# Exploring side-chain swaps in a minibinder against a bacterial (Fe-S)-binding protein

Target, a bacterial (Fe-S)-binding protein or one domain of it: MAISKRVVLHFPRPLVDQPIIYRLVKDYNLMFNILKASVTPKEEGLLVLELSGNKEDYDKSMRYLAGVGVDIQPLSRDMYRNEDKCTHCGACVTICPTGAFLVDPDTRRVRFLDDRCIACGLCIKACPLRAMEMRI

Starting minibinder, 87 residues: GPTFDLSISEALEFAEIYETSFNSSVRNGNISSEAEAEQIMAQFEYTAEQMVERNPNLSPAERRRLRREYRRVLRRMRRVARRFRRQ

Backbone model:
């Protein structure tokens, strides 16, 4: 059973003795695309991958990643902005690792580009009025 | 429409998150140009004015305190953004 999934890998500390990408390919027979590499405001690593391969191998790889201390966030595409609460303050622009929020300099409104969103949820805490919501 | 129904504590926390995220994003390359940094700082400045003026939960003394703190945050962010001018 072949699958393709997008995952967010959050590295709370450097894993210098763990060749993560090499093992995903060699030990778990996964193909990968790197969609984004970034750091969070706490200077923790964030890696967004698209992984393709056998479902059993994928499941084993997720257990491996969890075992070495990588937080795995499922790719859920259902981030939503409550327009009634949004003040267009721009805090989400400062924290989004994939550029899903853009400021229009003429209107001062912040556009949400949901096609760039990886549903990592970092913007939820940054929003002072709790306008960003996640639906799974 | 939008509201700024925040306590003084929440309004100060907003600025702290904004500054921390901005500074980290400049350092890690998520904000990668002077123009981008200036736009984000201008957005903070605009929001800060709106939050002080339109927040019904603030006393006059709290508005003055918040205005001072927001100006300090903006100055610190500008200092970090000067790295784009050394090139």
């Amino acid at each position: 059973m072949a699958i393709s999934k997008r995952v967010v890998l959050h590295f709370p500390r450097p894993l210098v003795d763990q060749p993560i990408i090499y093992r995903l390919v060699k030990d778990y027979n996964l193909m990968f695309n790197i969609l984004k590499a970034s750091v969070t405001p706490k200077e923790e690593g964030l890696l967004v991958l698209e992984l393709s391969g056998n479902k059993e191998d994928y499941d084993k790889s997720m257990r491996y990643l969890a075992g070495v201390g990588v937080d795995i966030q499922p790719l859920s595409r259902d981030m939503y902005r409550n327009e009634d609460k949004c003040t267009h303050c721009g805090a989400c622009v400062t924290i989004c690792p994939t550029g899903a929020f853009l400021v229009d300099p003429d209107t001062r409104r912040v556009r949400f580009l949901d096609d760039r969103c990886i549903a990592c949820g970092l913007c939820i805490k940054a929003c002072p009025l709790r306008a960003m919501e996640m639906r799974i | 429409g939008p509201t700024f129904d925040l306590s003084i504590s929440e309004a100060l926390e907003f600025a702290e998150i904004y500054e921390t995220s901005f500074n980290s994003s400049v350092r890690n390359g998520n904000i990668s140009s002077e123009a981008e940094a200036e736009q984000i700082m201008a957005q903070f400045e605009y929001t800060a004015e709106q939050m002080v003026e339109r927040n019904p939960n603030l006393s006059p003394a709290e508005r003055r305190r918040l205005r001072r703190e927001y100006r300090r945050v903006l100055r610190r962010m500008r200092r970090v953004a000067r790295r784009f001018r050394r090139q």

The target site combined a loop running from Thr87 to Gly90, helical residues including Val93, Thr94 and Ile95, a patch around Val103 and Arg108, and a nonpolar stretch at Ala126, Pro128 and Leu129. The binder met it with its N-terminal loop and first two helices.

All structures and outcomes here were computed from models of the interface, not measured. Each mutant was built on the best design so far, called the parent, and compared with it.

## 1. T20D/S24Q/I40A

So here's the deal with T20D/S24Q/I40A: it was predicted to bind far worse. Binder Ile40, in helix 2, had rested against target Val93, while Thr20 and Ser24 in helix 1 had no lasting contacts. Alanine may have left a hydrophobic gap, but the mutant could not be placed reliably, and no swap was tested alone.

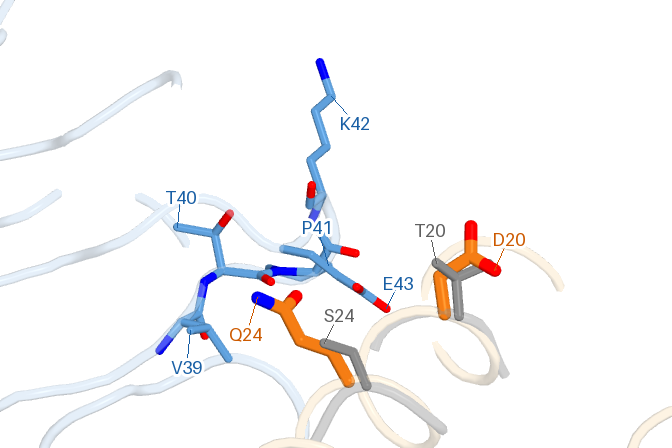
S24Q and T20D overlaid on the parent's pose near target Val39 to Glu43, with old side chains gray, new ones orange and target residues blue. In every panel, a dashed line is a polar contact in that particular model; the description keeps to bonds found in a majority of the models.

## 2. F14A

As far as predicted binding went, F14A was severely detrimental. Binder Phe14, in helix 1, had lain against target Cys89 and Pro128. Trimming it to a methyl group left no convincing binding mode, suggesting that its broad aromatic surface helped anchor the binder.

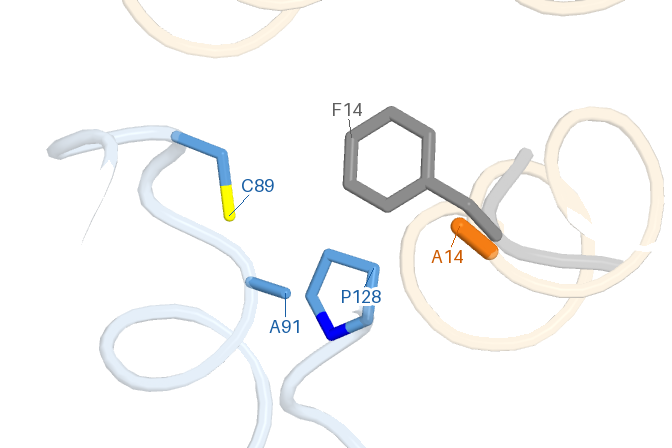
F14A overlaid on the parent's pose beside target Cys89, Ala91 and Pro128.

## 3. L6F/F14L/I40Y

Honestly, L6F/F14L/I40Y looked like a big step backward in the predictions. Binder Leu6 had touched target Leu129, Phe14 had covered Cys89 and Pro128, and Ile40 had met Val93. All three replacements offered nonpolar surface, yet the complex became uncertain, so shape probably mattered as well.

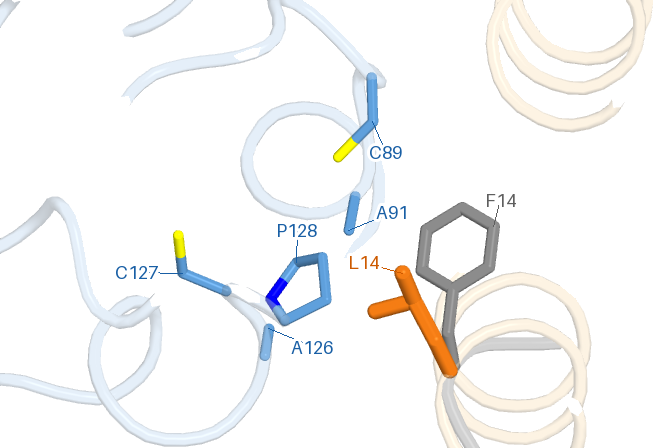
F14L overlaid on the parent's pose near target Cys89, Ala126 and Pro128.

## 4. D5N/L6Y

After D5N/L6Y, the predicted affinity was far lower. In the binder's opening loop, Asp5 had no regular partner, while Leu6 had leaned on target Leu129. A bulkier, more polar tyrosine might suit that spot poorly, though the mutant's placement was too doubtful to tell.

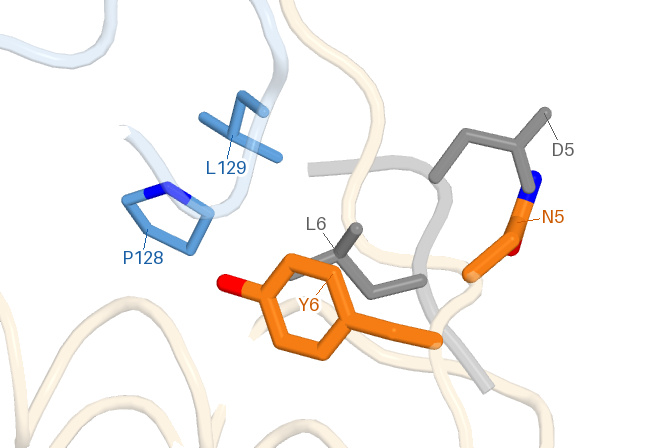
L6Y and D5N beside target Pro128 and Leu129.

## 5. F4P/F14V

The F4P/F14V mutant showed sharply reduced binding in the model, with no dependable pose. It lost two binder rings: Phe4, which had contacted target Thr87, and Phe14, over Cys89 and Pro128. The smaller replacements plausibly covered too little surface, and proline may also have constrained the loop.

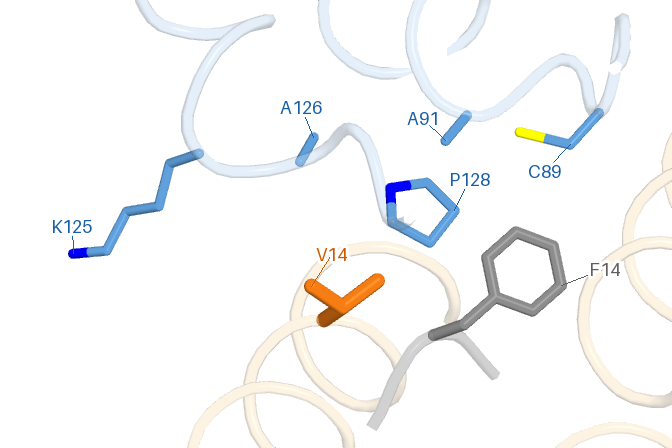
F14V near target Cys89, Ala91, Ala126 and Pro128.

## 6. Q39V

Here's the deal with Q39V: it was predicted to bind better. Binder Gln39, in helix 2, had touched target Val103 and hydrogen-bonded to its backbone. Valine gave up the bond but kept the packing, suggesting that a compact nonpolar neighbor suited Val103 better than a flexible amide. This mutant became the parent.

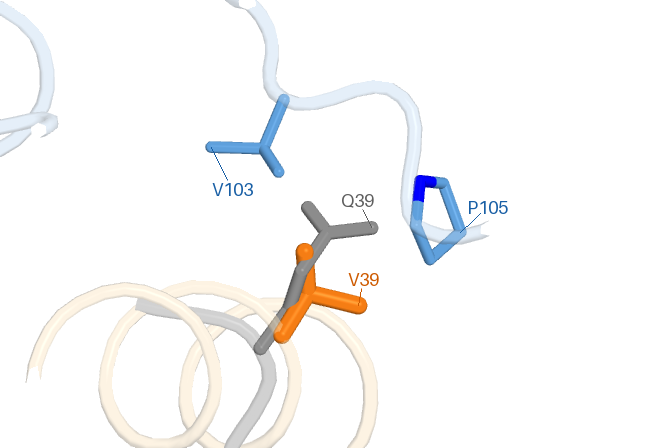
Q39V beside target Val103 and Pro105.

## 7. S25M/Q43R/Y46F

For predicted binding, S25M/Q43R/Y46F was highly detrimental. Binder Ser25 had hydrogen-bonded to the target backbone at Thr94, and Gln43 at His88 and Arg108, while Tyr46 lay against Arg108. Methionine lacks serine's hydroxyl, and a new arginine could repel Arg108, but no trustworthy complex emerged to support either explanation.

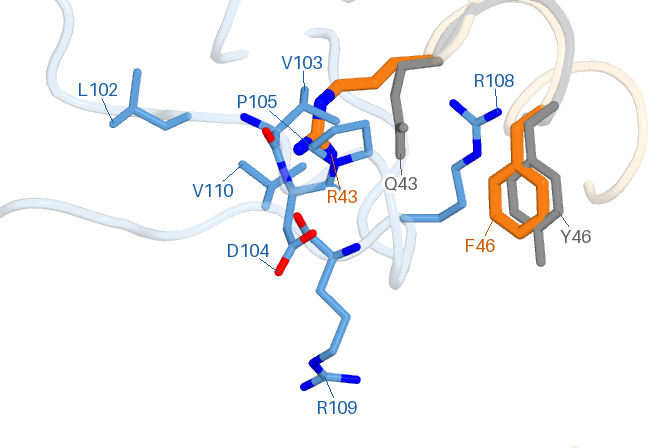
Q43R and Y46F overlaid on the parent's pose near target Val103, Pro105 and Arg108.

## 8. Y18Q/T47Q

Honestly, the modelled Y18Q/T47Q mutant looked like a major setback. Binder Tyr18 had spread across target Gly90, Ala91 and Thr94, and binder Thr47 had bonded to the Cys89 backbone. Glutamine probably imitated neither the flat ring nor the short hydroxyl side chain well, although its actual contacts remained unresolved.

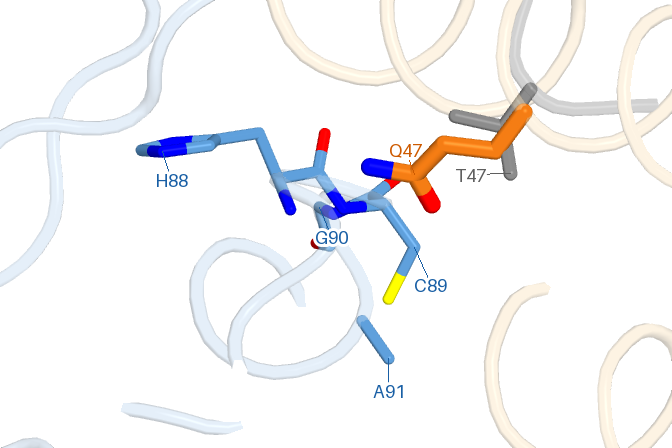
T47Q overlaid on the parent's pose beside target His88 to Ala91.

## 9. Q43N

After Q43N, the computed affinity was much lower. The shorter amide in helix 2 still bonded to the backbone of target His88 and Arg108, but no longer packed against Val103 and Arg108. Binder Thr47 also lost its bond to the target Cys89 backbone, while binder Tyr18 gained one. In this parent, the lost packing may have been decisive.

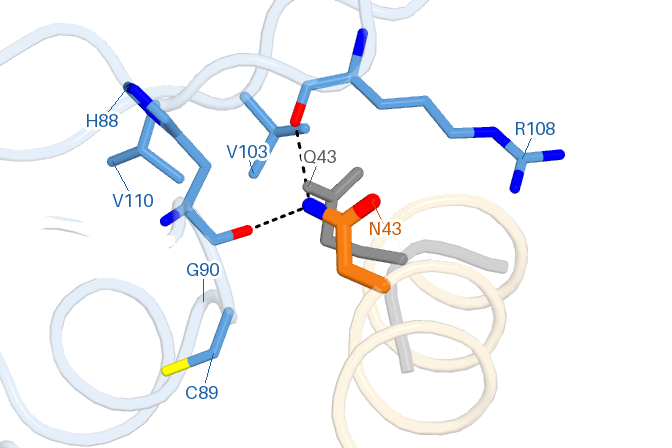
Q43N among target His88, Cys89, Val103 and Arg108.

## 10. P2E/A42N/Q43F

The P2E/A42N/Q43F mutant showed greatly reduced predicted binding, and its position on the target was unclear. Binder Pro2 had contacted target Thr87, and Ala42 had only grazed Arg108. Phenylalanine's side chain could not supply the hydrogen bonds of binder Gln43, a plausible cost that was not separated from the other swaps.

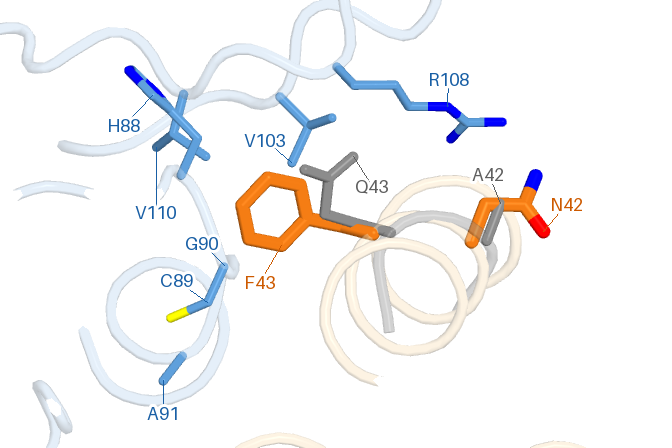
Q43F and A42N overlaid on the parent's pose near target His88, Val103 and Arg108.

## 11. Y18I/N30Q/Q43E

The story with Y18I/N30Q/Q43E was far weaker predicted binding. The binder lost its Tyr18 ring, along with loop residue Asn30, which had hydrogen-bonded to target Ser38. Charged glutamate at position 43 also lacked glutamine's hydrogen-bond donor. Without a credible pose, any of these could have been responsible.

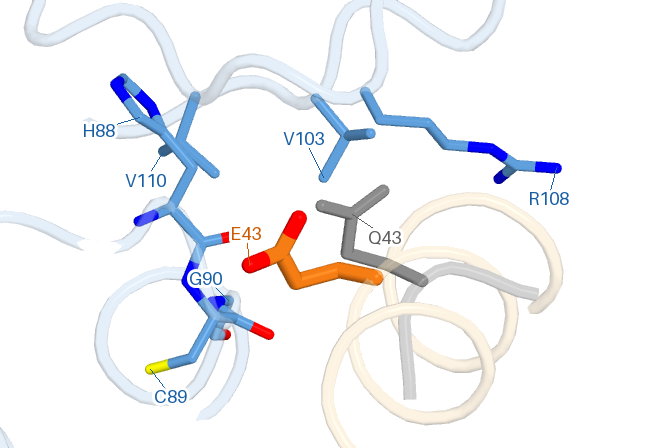
Q43E overlaid on the parent's pose near target His88, Val103 and Arg108.

## 12. I40L/Y46D/N57A

As far as modelled binding went, I40L/Y46D/N57A was beneficial. Binder Leu40 reached target Thr94 as well as Val93, and Asp46 replaced tyrosine's packing with a salt bridge to target Arg108. Binder position 57 had no steady contact before or after.

Elsewhere, binder Phe4 picked up target Leu129, Tyr18 bonded to the Cys89 backbone, and the Ala42 backbone bonded to Arg108. Binder Leu6 lost contact with Pro128, and Thr47 lost its Cys89 bond. Charge pairing and wider packing were both plausible contributors, and all three swaps entered the parent.

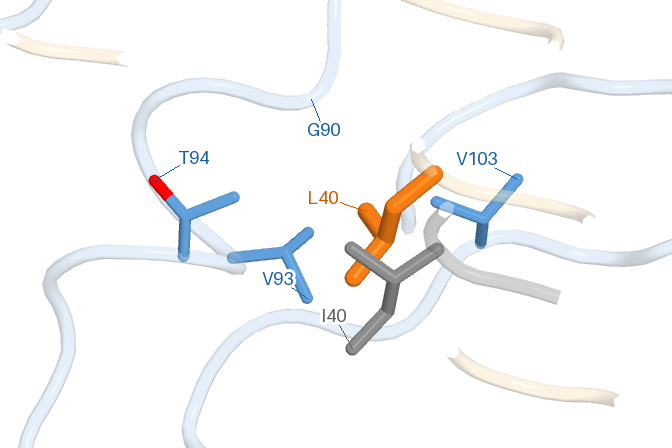
I40L beside target Gly90, Val93, Thr94 and Val103.

## 13. F14W/Q43N

Honestly, F14W/Q43N looked like an improvement in predicted binding. Binder Trp14 set a larger ring against target Cys89 and Pro128. Asn43 kept the hydrogen bonds to target His88 and Arg108, while its packing moved from Val103 and Arg108 to Cys89. Binder Val39 added target Pro105 and Arg108, and Phe4 traded Thr87 for Pro128.

Q43N alone had fared badly in an earlier parent, so tryptophan may have outweighed its cost, or the altered helix 2 may have accommodated it. Both swaps were carried forward.

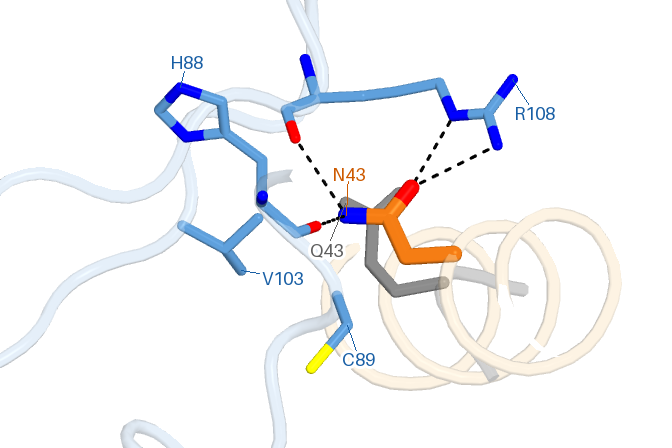
Q43N beside target His88, Cys89, Val103 and Arg108.

## 14. P2L/W14F/S21A

After P2L/W14F/S21A, the expected affinity was lower. Binder Leu2 reached target Lys85 and Leu129 besides Thr87, Phe14 retained Cys89 and Pro128, and Ala21 retained Thr94 and Ile95. These contacts did not explain the decline, though the smaller ring at position 14 was one candidate.

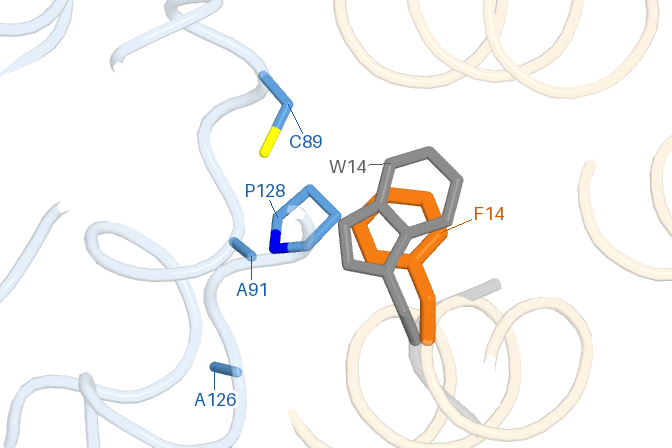
W14F near target Cys89, Ala91, Ala126 and Pro128.

## 15. A61R

The A61R mutant showed essentially unchanged predicted binding. Neither alanine nor arginine at this position in binder helix 3 engaged the target consistently, which probably explained the tolerance. The parent was kept.

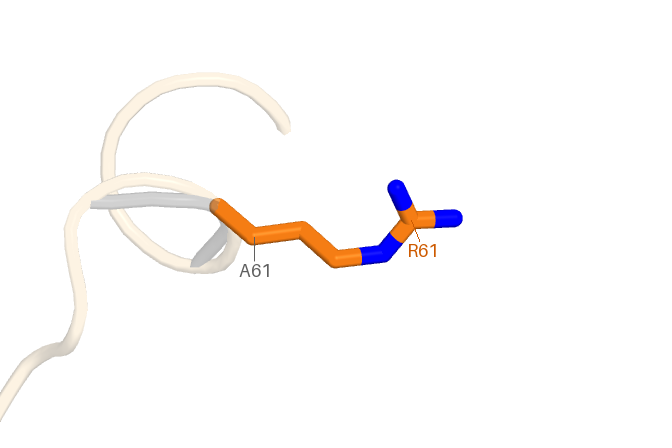
A61R with the parent overlaid on the mutant's pose and no target residue close enough to draw.

## 16. F22L/N30R/F84L

Here's the deal with F22L/N30R/F84L: it was predicted to bind about as well as the parent. Binder Leu22 preserved a contact with target Thr94, and position 84 stayed out of the interface. Arg30, replacing a now unengaged asparagine, bonded to the backbone of target Val39 and Cys96 and touched Pro97. The added contacts brought no net benefit, and the parent stayed.

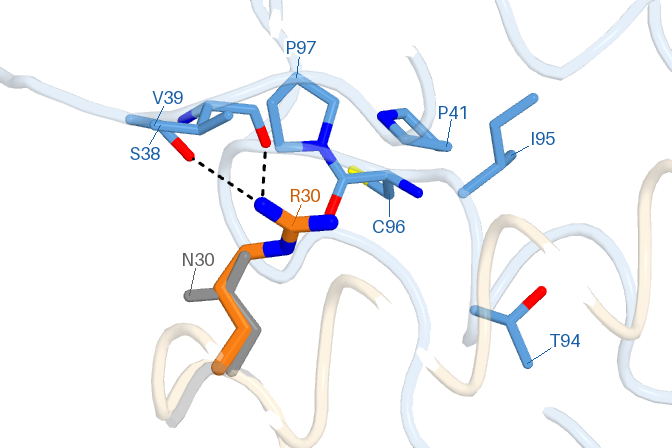
N30R near target Val39, Cys96 and Pro97, with the parent overlaid on the mutant's pose.

## 17. F4M/N30R

In terms of computed binding, F4M/N30R was neutral. Binder Phe4 had covered target Pro128 and Leu129, whereas methionine only brushed Leu129. Binder Arg30 again reached the target Val39 backbone and Pro97, and binder Met51 picked up Pro128. Gains and losses may have cancelled, and neither swap was retained.

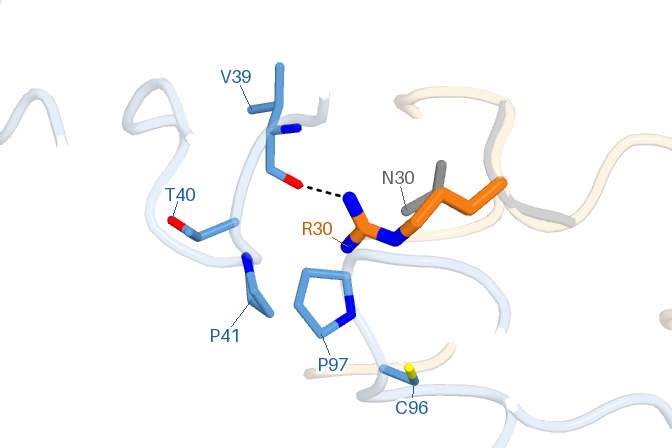
N30R near target Val39, Pro41 and Pro97, with the parent overlaid on the mutant's pose.

## 18. L40Q/F44Q

Honestly, L40Q/F44Q looked like a step backward in the model. Binder Leu40 had nestled among target Gly90, Val93 and Val103. Glutamine bonded to the Gly90 backbone and touched Val93 and Thr94, but lost Val103. Binder position 44 only skimmed Cys89 either way.

Binder Ser21 gained a bond to target Thr94, but Tyr18 lost Thr94, Val39 lost Pro105, and Ala42 exchanged its Arg108 bond for packing. Burying a polar amide among valines may have cost more than the new bonds repaid.

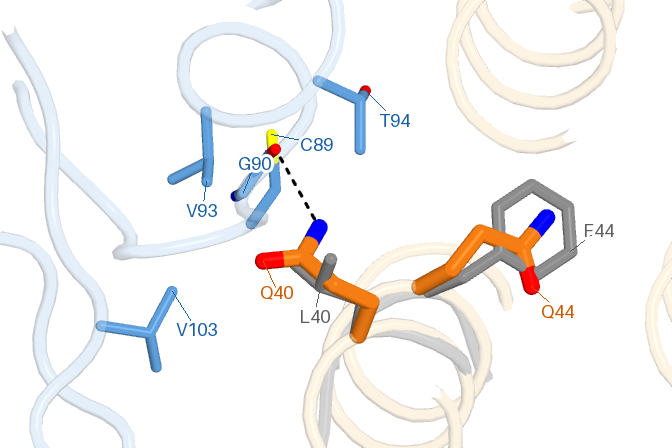
L40Q and F44Q near target Cys89, Gly90, Val93 and Val103, with the parent overlaid on the mutant's pose.

## What the predictions favored

The best design was mutant 13, carrying F14W/Q39V/I40L/Q43N/Y46D/N57A. It had a confidently modelled interface and was predicted to bind far better than the starting design.

Final sequence: GPTFDLSISEALEWAEIYETSFNSSVRNGNISSEAEAEVLMANFEDTAEQMVERNPALSPAERRRLRREYRRVLRRMRRVARRFRRQ

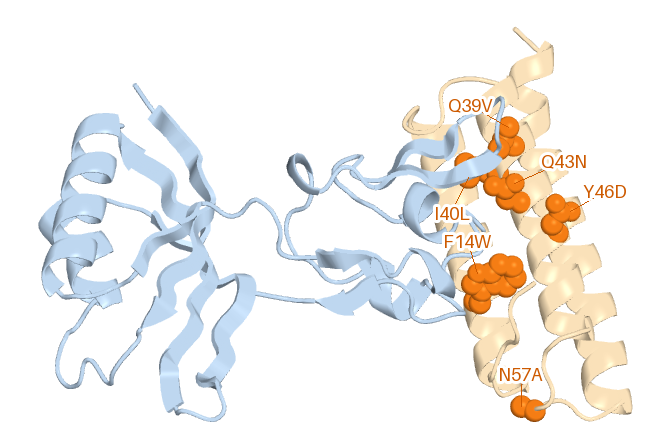
The whole final complex, with the target pale blue, the binder pale orange and side chains that differ from the start as orange spheres.

On binder helix 1, the predictions favored a large aromatic residue at position 14 against target Cys89 and Pro128. The best design also retained Tyr18 across target Cys89 to Ala91, and Ser25 bonded to the Thr94 backbone, though neither was tested alone.

On helix 2, they favored valine at 39 against target Val103 and, with less direct evidence, leucine at 40 beside Val93 and aspartate at 46 opposite Arg108. Position 43 appeared to need a neutral amide for the target backbone at His88 and Arg108, with asparagine succeeding only alongside other swaps.

The predictions argued against small side chains at binder position 14 and, from combined swaps, against charged or aromatic residues at 43, aromatics at 6, and alanine, tyrosine or glutamine at 40. Overall, they favored well-fitted nonpolar packing around a few specific polar contacts, and extra hydrogen bonds were no guarantee of a gain.